Side-chain replacements in a nanobody against triosephosphate isomerase

Target, triosephosphate isomerase: MIKDCGATWVVLGHSERRHVFGESDELIGQKVAHALAEGLGVIACIGEKLDEREAGITEKVVFEQTKVIADNVKDWSKVVLAYEPVWAIGTGKTATPQQAQEVHEKLRGWLKSNISDAVAQSTRIIYGGSVTGATCKELASQPDVDGFLVGGASLKPEFVDIIKAKQ

Starting nanobody, numbered sequentially along the chain: QVKLEESGGGLVQAGGSLRLSCAASGRTSGIDFMGWFRQTPGKERELVAAIDRSGSFIHYADSVKGRFTISRDNAKSTVYLQMNSLKPEDTAVYYCAAEELRLSRAYWGPGTQVTVSS

None of these binders was made or assayed, so every structure and every effect on binding is a prediction.

The first variant is Glu99Asp, in the binder's CDR3, and predicted affinity rises. Glutamate forms salt bridges with the target's Arg17 and Lys31 while lying near the like-charged Glu23. Aspartate retains all of this and also rests against Lys31, and the binder's framework residue Phe37 gains contact with target Gly22. The shorter side chain may hold the same charge in a snugger fit. This variant becomes the working design.

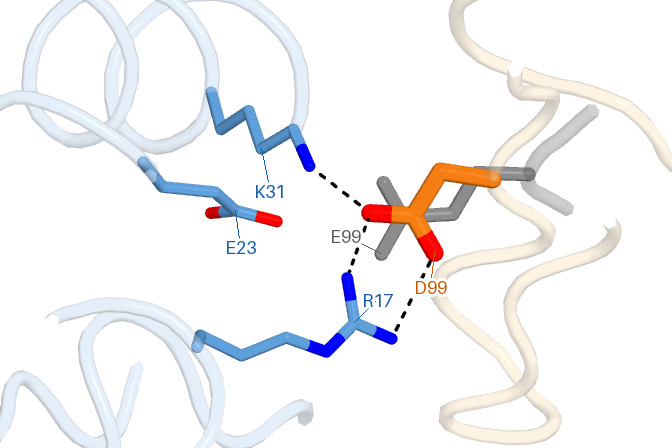
Glu99Asp with target Arg17, Glu23 and Lys31, showing the old side chain in gray, the new one in orange and the target's residues in blue. These views use one predicted model apiece and draw its polar contacts as dashes; a bond that most other predictions lack is treated as absent in the text.

With Phe57Leu, in CDR2, predicted binding is about the same. The phenylalanine ring lies against Gln30, Ala33 and His34 on a target helix, whereas leucine reaches only His34. Next door, the backbone of binder Ile58 gains a hydrogen bond to Gln30, which may offset the lost packing. The working design keeps Phe57.

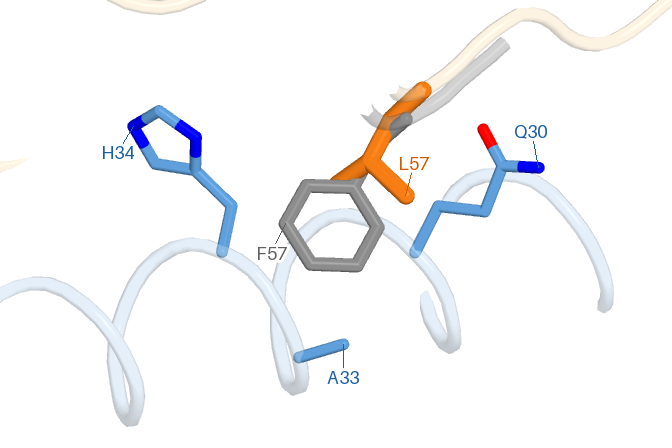
Phe57Leu with target Gln30, Ala33 and His34.

Asp32Arg, in CDR1, is computed to be strongly unfavorable and is set aside. Aspartate sits against the target's His34 and hydrogen-bonds to it. Arginine leaves His34 and extends to Glu38, forming a salt bridge there. The binder already pairs that glutamate with Arg53 and Arg102, so further positive charge is probably a poor trade for the histidine bond.

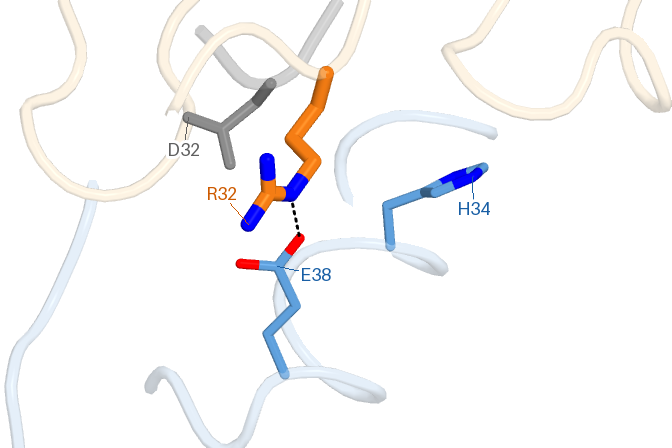
Asp32Arg with target His34 and Glu38.

At the neighboring CDR1 position, Phe33Ala makes the modelled interaction much weaker. The phenylalanine lies across the target helix, touching Leu27, Gln30, Lys31 and His34. With alanine, the binder cannot be placed reliably on the target, so there are no new contacts to interpret. A methyl group presumably cannot cover the surface that the ring does. Phe33 stays.

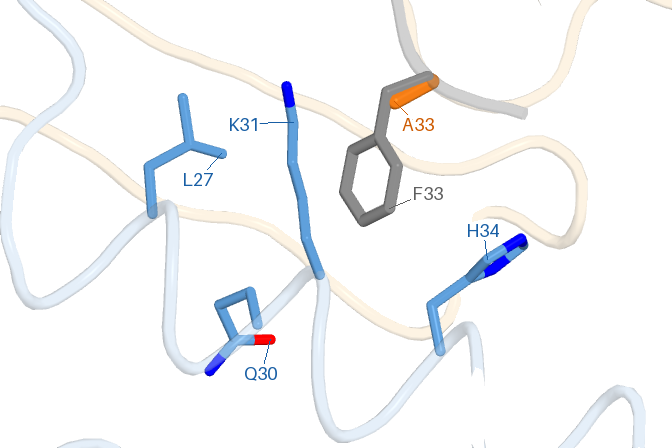
Phe33Ala laid onto the earlier design's pose, with target Leu27, Gln30, Lys31 and His34.

Predicted affinity falls sharply with Arg102Phe, in CDR3, and the replacement is dropped. Arginine makes a salt bridge with the target's Glu38 and leans on Leu40, using both its charged tip and its hydrocarbon stem. Phenylalanine could offer nonpolar surface but has no charge for the glutamate. That loss is a plausible cause, although the variant's binding position is too uncertain to confirm it.

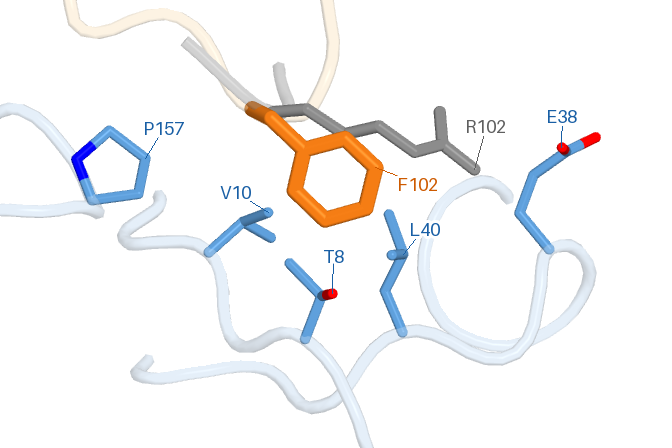
Arg102Phe laid onto the earlier design's pose, with target Thr8, Val10, Glu38, Leu40 and Pro157.

Phe33Leu is expected to hurt binding badly. As with alanine, the model finds no dependable arrangement of the complex once the ring over target Leu27, Gln30, Lys31 and His34 is gone. Leucine is sizeable and hydrophobic, so those properties alone seem insufficient, and the broad, flat shape of phenylalanine probably matters. The working design is unchanged.

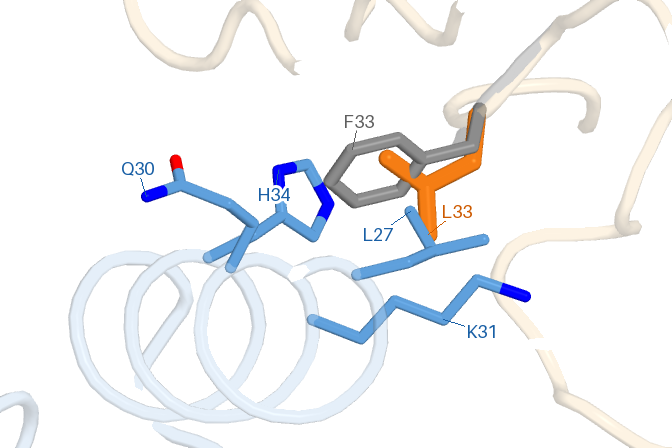
Phe33Leu laid onto the earlier design's pose, with target Leu27, Gln30, Lys31 and His34.

For Phe57Val, predicted binding is weaker. Valine gives up the ring's contacts with target Gln30, Ala33 and His34 and makes no lasting ones of its own. Binder His59 gains a hydrogen bond to target Glu26, but binder Phe33 loses touch with Gln30, and the Ile58 backbone bond seen with leucine does not appear. The lost packing seems to go largely uncompensated, and valine is not adopted.

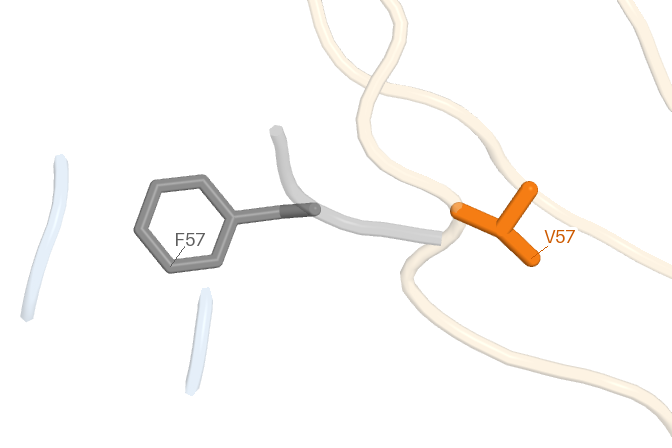
Phe57Val with the old binder laid onto the new pose and no target residue close enough to be drawn.

Ser104Asn, in CDR3, leaves predicted affinity essentially level. Serine only grazes the target's Arg17 and Pro157. Asparagine settles against Pro157 and hydrogen-bonds to the backbone of Val11, in a target strand. A new hydrogen bond need not bring a net gain, since an amide must give up bonds to water to make it. Serine remains in the working design.

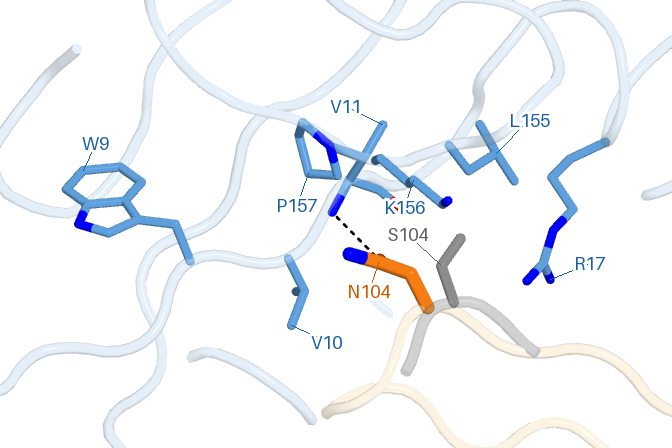
Ser104Asn with target Trp9, Val10, Val11, Arg17, Leu155, Lys156 and Pro157.

The modelled interaction gets weaker with Ala106Arg, also in CDR3. Alanine fits against the target's Phe21. Arginine instead forms a salt bridge with Glu23, but it presses on Arg17 and brings its positive charge close to both Arg17 and Lys31. Binder Phe57 picks up target Glu26, while in the framework Phe37 loses target Gly22 and Glu23, and Leu47 loses target Leu27. Repulsion and disturbed packing likely outweigh the new ion pair. Ala106 is retained.

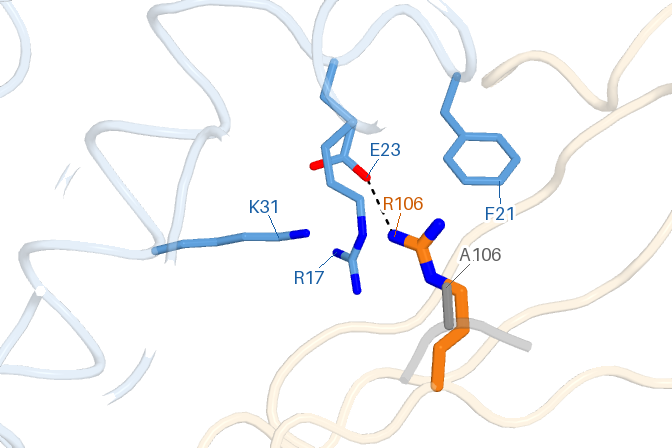
Ala106Arg with target Arg17, Phe21, Glu23 and Lys31.

Ser104Leu is computed to be unfavorable and is not kept. Where serine just brushes target Arg17 and Pro157, leucine makes nonpolar contact with Val10, Val11 and Pro157. These contacts look reasonable and do not explain the result. One possibility is that a bulky hydrophobic group is ill suited to a spot so near the charged Arg17.

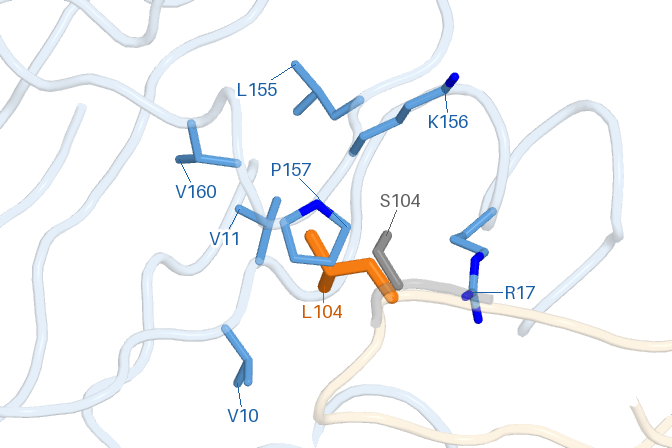
Ser104Leu with target Val10, Val11, Arg17, Leu155, Lys156, Pro157 and Val160.

Phe57Gly produces no clear change in predicted binding. Removing the side chain removes its contacts with target Gln30, Ala33 and His34, but the backbone of binder Ile58 again hydrogen-bonds to Gln30. Leucine and glycine both gain this bond and hold level, whereas valine lacks it and loses ground. The pattern suggests that the ring is dispensable if the adjacent backbone can engage the helix. With no gain from the change, Phe57 stays.

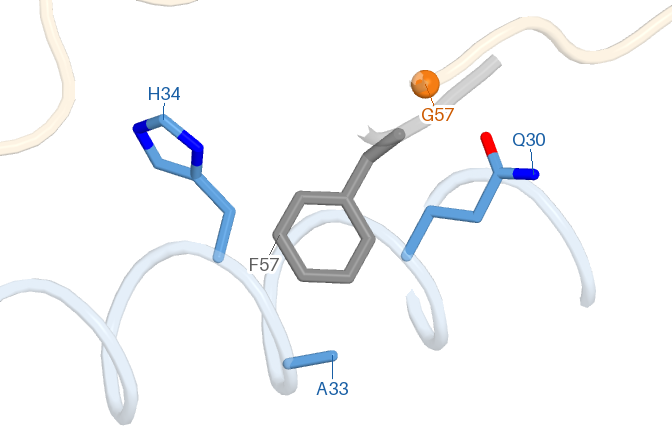
Phe57Gly with target Gln30, Ala33 and His34.

With Ser104Asp, predicted affinity rises. Serine's glancing contact with target Arg17 becomes a salt bridge, and the aspartate also lies against His14, in a target loop, and hydrogen-bonds to it. Binder Phe33 loses its contact with target Leu27, and Asp99 no longer rests on Lys31, though their salt bridge persists. Since the similarly sized but neutral asparagine brings no benefit, the negative charge is the likely source of the gain. The replacement is carried forward, making the working design Glu99Asp/Ser104Asp.

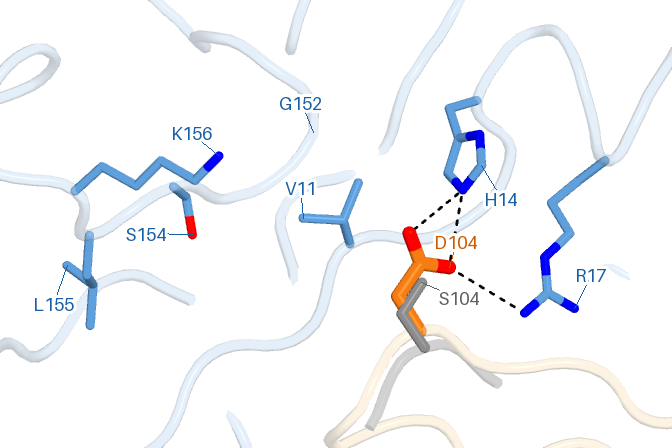
Ser104Asp with target Val11, His14, Arg17, Gly152, Ser154, Leu155 and Lys156.

Glu100Asp, in CDR3, is computed to be roughly neutral. Neither side chain stays in contact with the target, and the only difference elsewhere is that binder Phe33 touches target Leu27 again. The same shortening that is expected to help at position 99 probably does little here because the carboxylate has no target partner. The working design keeps Glu100.

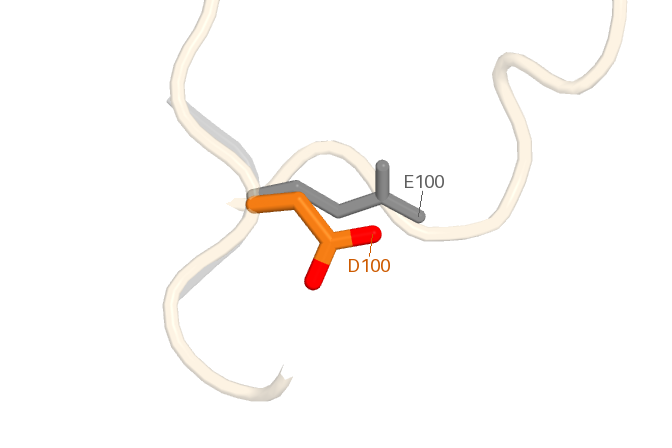
Glu100Asp, with no target residue close enough to be drawn.

Predicted binding is weaker with Asp52Glu, in CDR2. Both acids sit against the target's His34 and hydrogen-bond to it. Elsewhere, binder Phe33 gains target Leu27 and binder Leu101 gains Lys31, while binder His59 loses Leu27. These shifts give no clear explanation, though the longer, more flexible glutamate may pay more to make the same bond. Asp52 is retained.

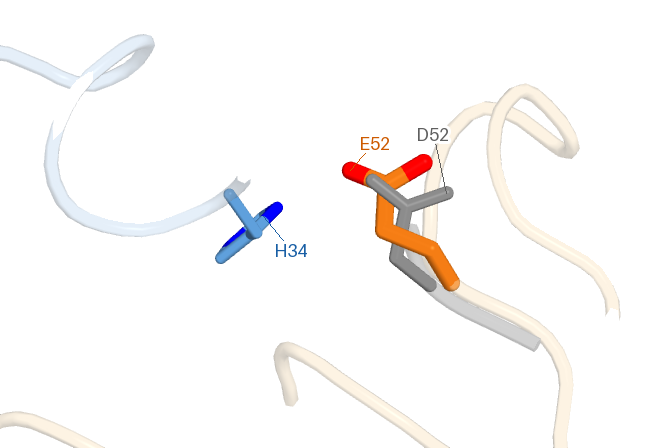
Asp52Glu with target His34.

The modelled interaction is about as strong after Arg105Lys, in CDR3, as before it. Each side chain makes only marginal contact with the target's Arg17. The replacement conserves the positive charge at a position that is hardly engaged, which fits the lack of effect, and it is not taken up.

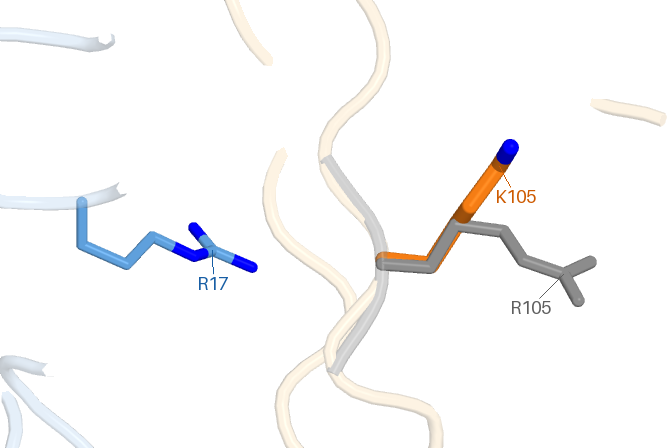
Arg105Lys with target Arg17.

Leu101Gly, in the same loop, is expected to hurt severely. Leucine nestles against Val10 and Leu12, hydrophobic residues in a target strand. The glycine variant has no trustworthy modelled position on the target. Deleting the side chain probably removes a nonpolar anchor, and glycine may also loosen a loop that carries Asp99, Arg102 and Asp104. The working design keeps its leucine.

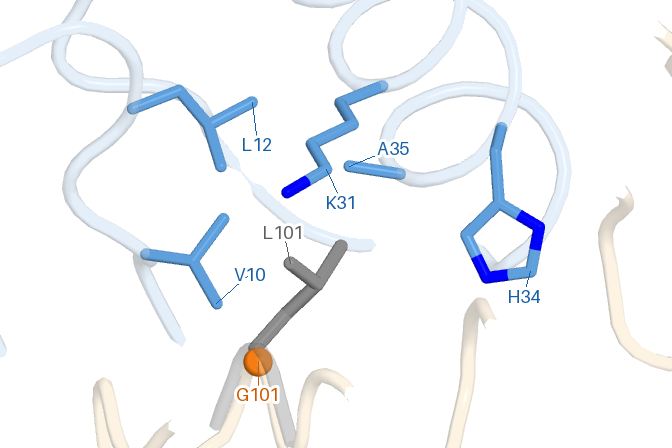
Leu101Gly laid onto the earlier design's pose, with target Val10, Leu12, Lys31, His34 and Ala35.

Asp52Tyr brings a steep fall in predicted affinity. Tyrosine still touches the target's His34, but it trades aspartate's hydrogen bond to that residue for bonds to the backbone of Gln30 and Lys31. Binder Arg45 gains contact with target Phe21, and binder Leu101 with Lys31 and His34. Meanwhile binder Phe57 loses target Ala33 and His34, and binder His59 loses Leu27. The large ring appears to rearrange the fit along the helix. Taken with the glutamate result, this points to a need for a short acid, and Asp52 stays.

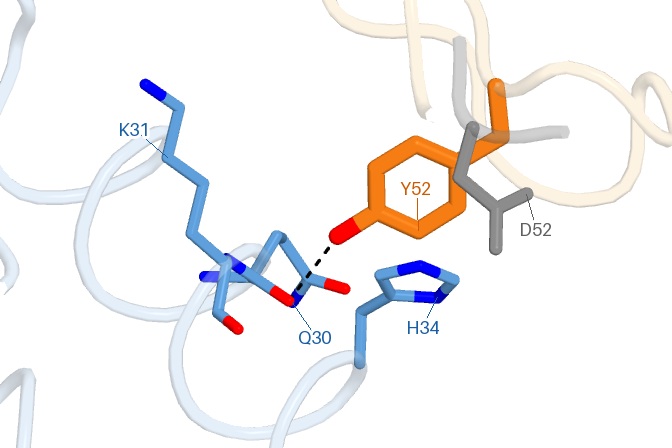
Asp52Tyr with target Gln30, Lys31 and His34.

With Asp32His, the modelled interaction gets far weaker. Histidine remains against the target's His34 but lacks aspartate's hydrogen bond. Binder Asp52 also loses both its bond and its contact with His34, and binder Arg53 loses its salt bridge with target Glu38. New contacts from binder Phe33 and Phe57 to target Leu27, and from Asp99 to Lys31, do not make up for this. Arginine and histidine at position 32 both forfeit the His34 bond, which suggests that it is central to this part of the interface. The replacement is discarded.

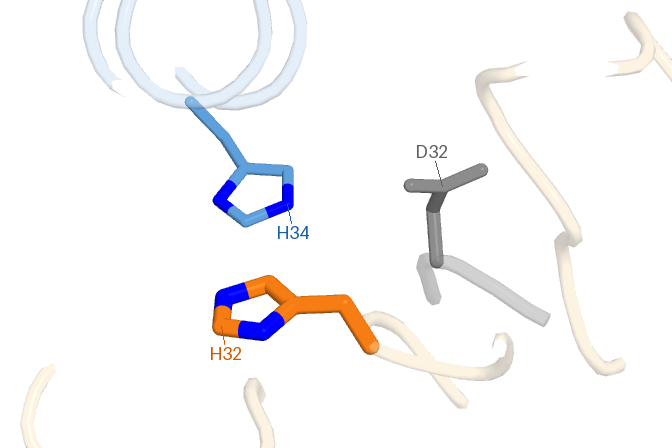
Asp32His with target His34.

The best design overall is Glu99Asp/Ser104Asp. Its predicted binding is much stronger than that of the starting nanobody, and its interface is modelled with confidence.

Final sequence: QVKLEESGGGLVQAGGSLRLSCAASGRTSGIDFMGWFRQTPGKERELVAAIDRSGSFIHYADSVKGRFTISRDNAKSTVYLQMNSLKPEDTAVYYCAADELRLDRAYWGPGTQVTVSS

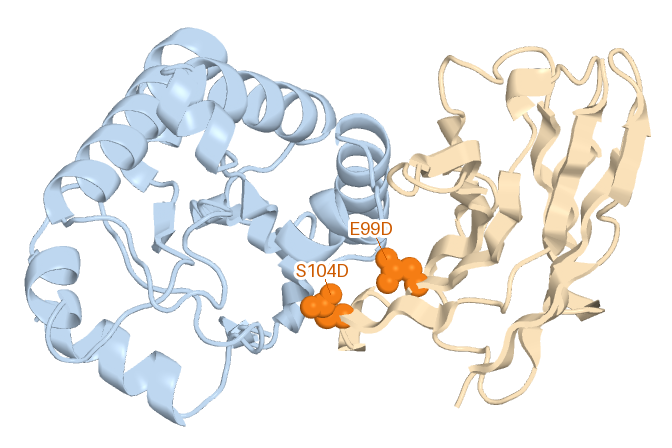
The whole final complex, with the target in pale blue, the binder in pale orange and the side chains that differ from the start as orange spheres.

Against this target, the predictions favor short acids facing its basic residues and histidines. Binder Asp99 pairs with target Arg17 and Lys31, Asp104 with Arg17 and His14, and Asp32 and Asp52 both with His34. Aspartate is computed to do better than glutamate at positions 52 and 99, so reach seems to matter along with charge. Positive charge is best placed opposite the target's Glu38, where the binder has Arg102 and Arg53, although only Arg102 was varied.

The favored nonpolar anchors are an aromatic ring at binder position 33, over target Gln30, Lys31 and His34, and a leucine at 101, against target Val10 and Leu12. The target's Phe21 is met by the small Ala106 and by framework Phe37 and Trp108, the last two never replaced. Position 57 accepts leucine or glycine, though valine is unfavorable, and conservative replacements at 100 and 105 make little predicted difference.

The predictions argue against shrinking either anchor, removing the charge at 102, putting larger residues in place of the aspartates around His34, and placing leucine at 104 or arginine at 106 near the target's Arg17. An added salt bridge or hydrogen bond is not expected to help when it comes at the cost of these well-matched contacts.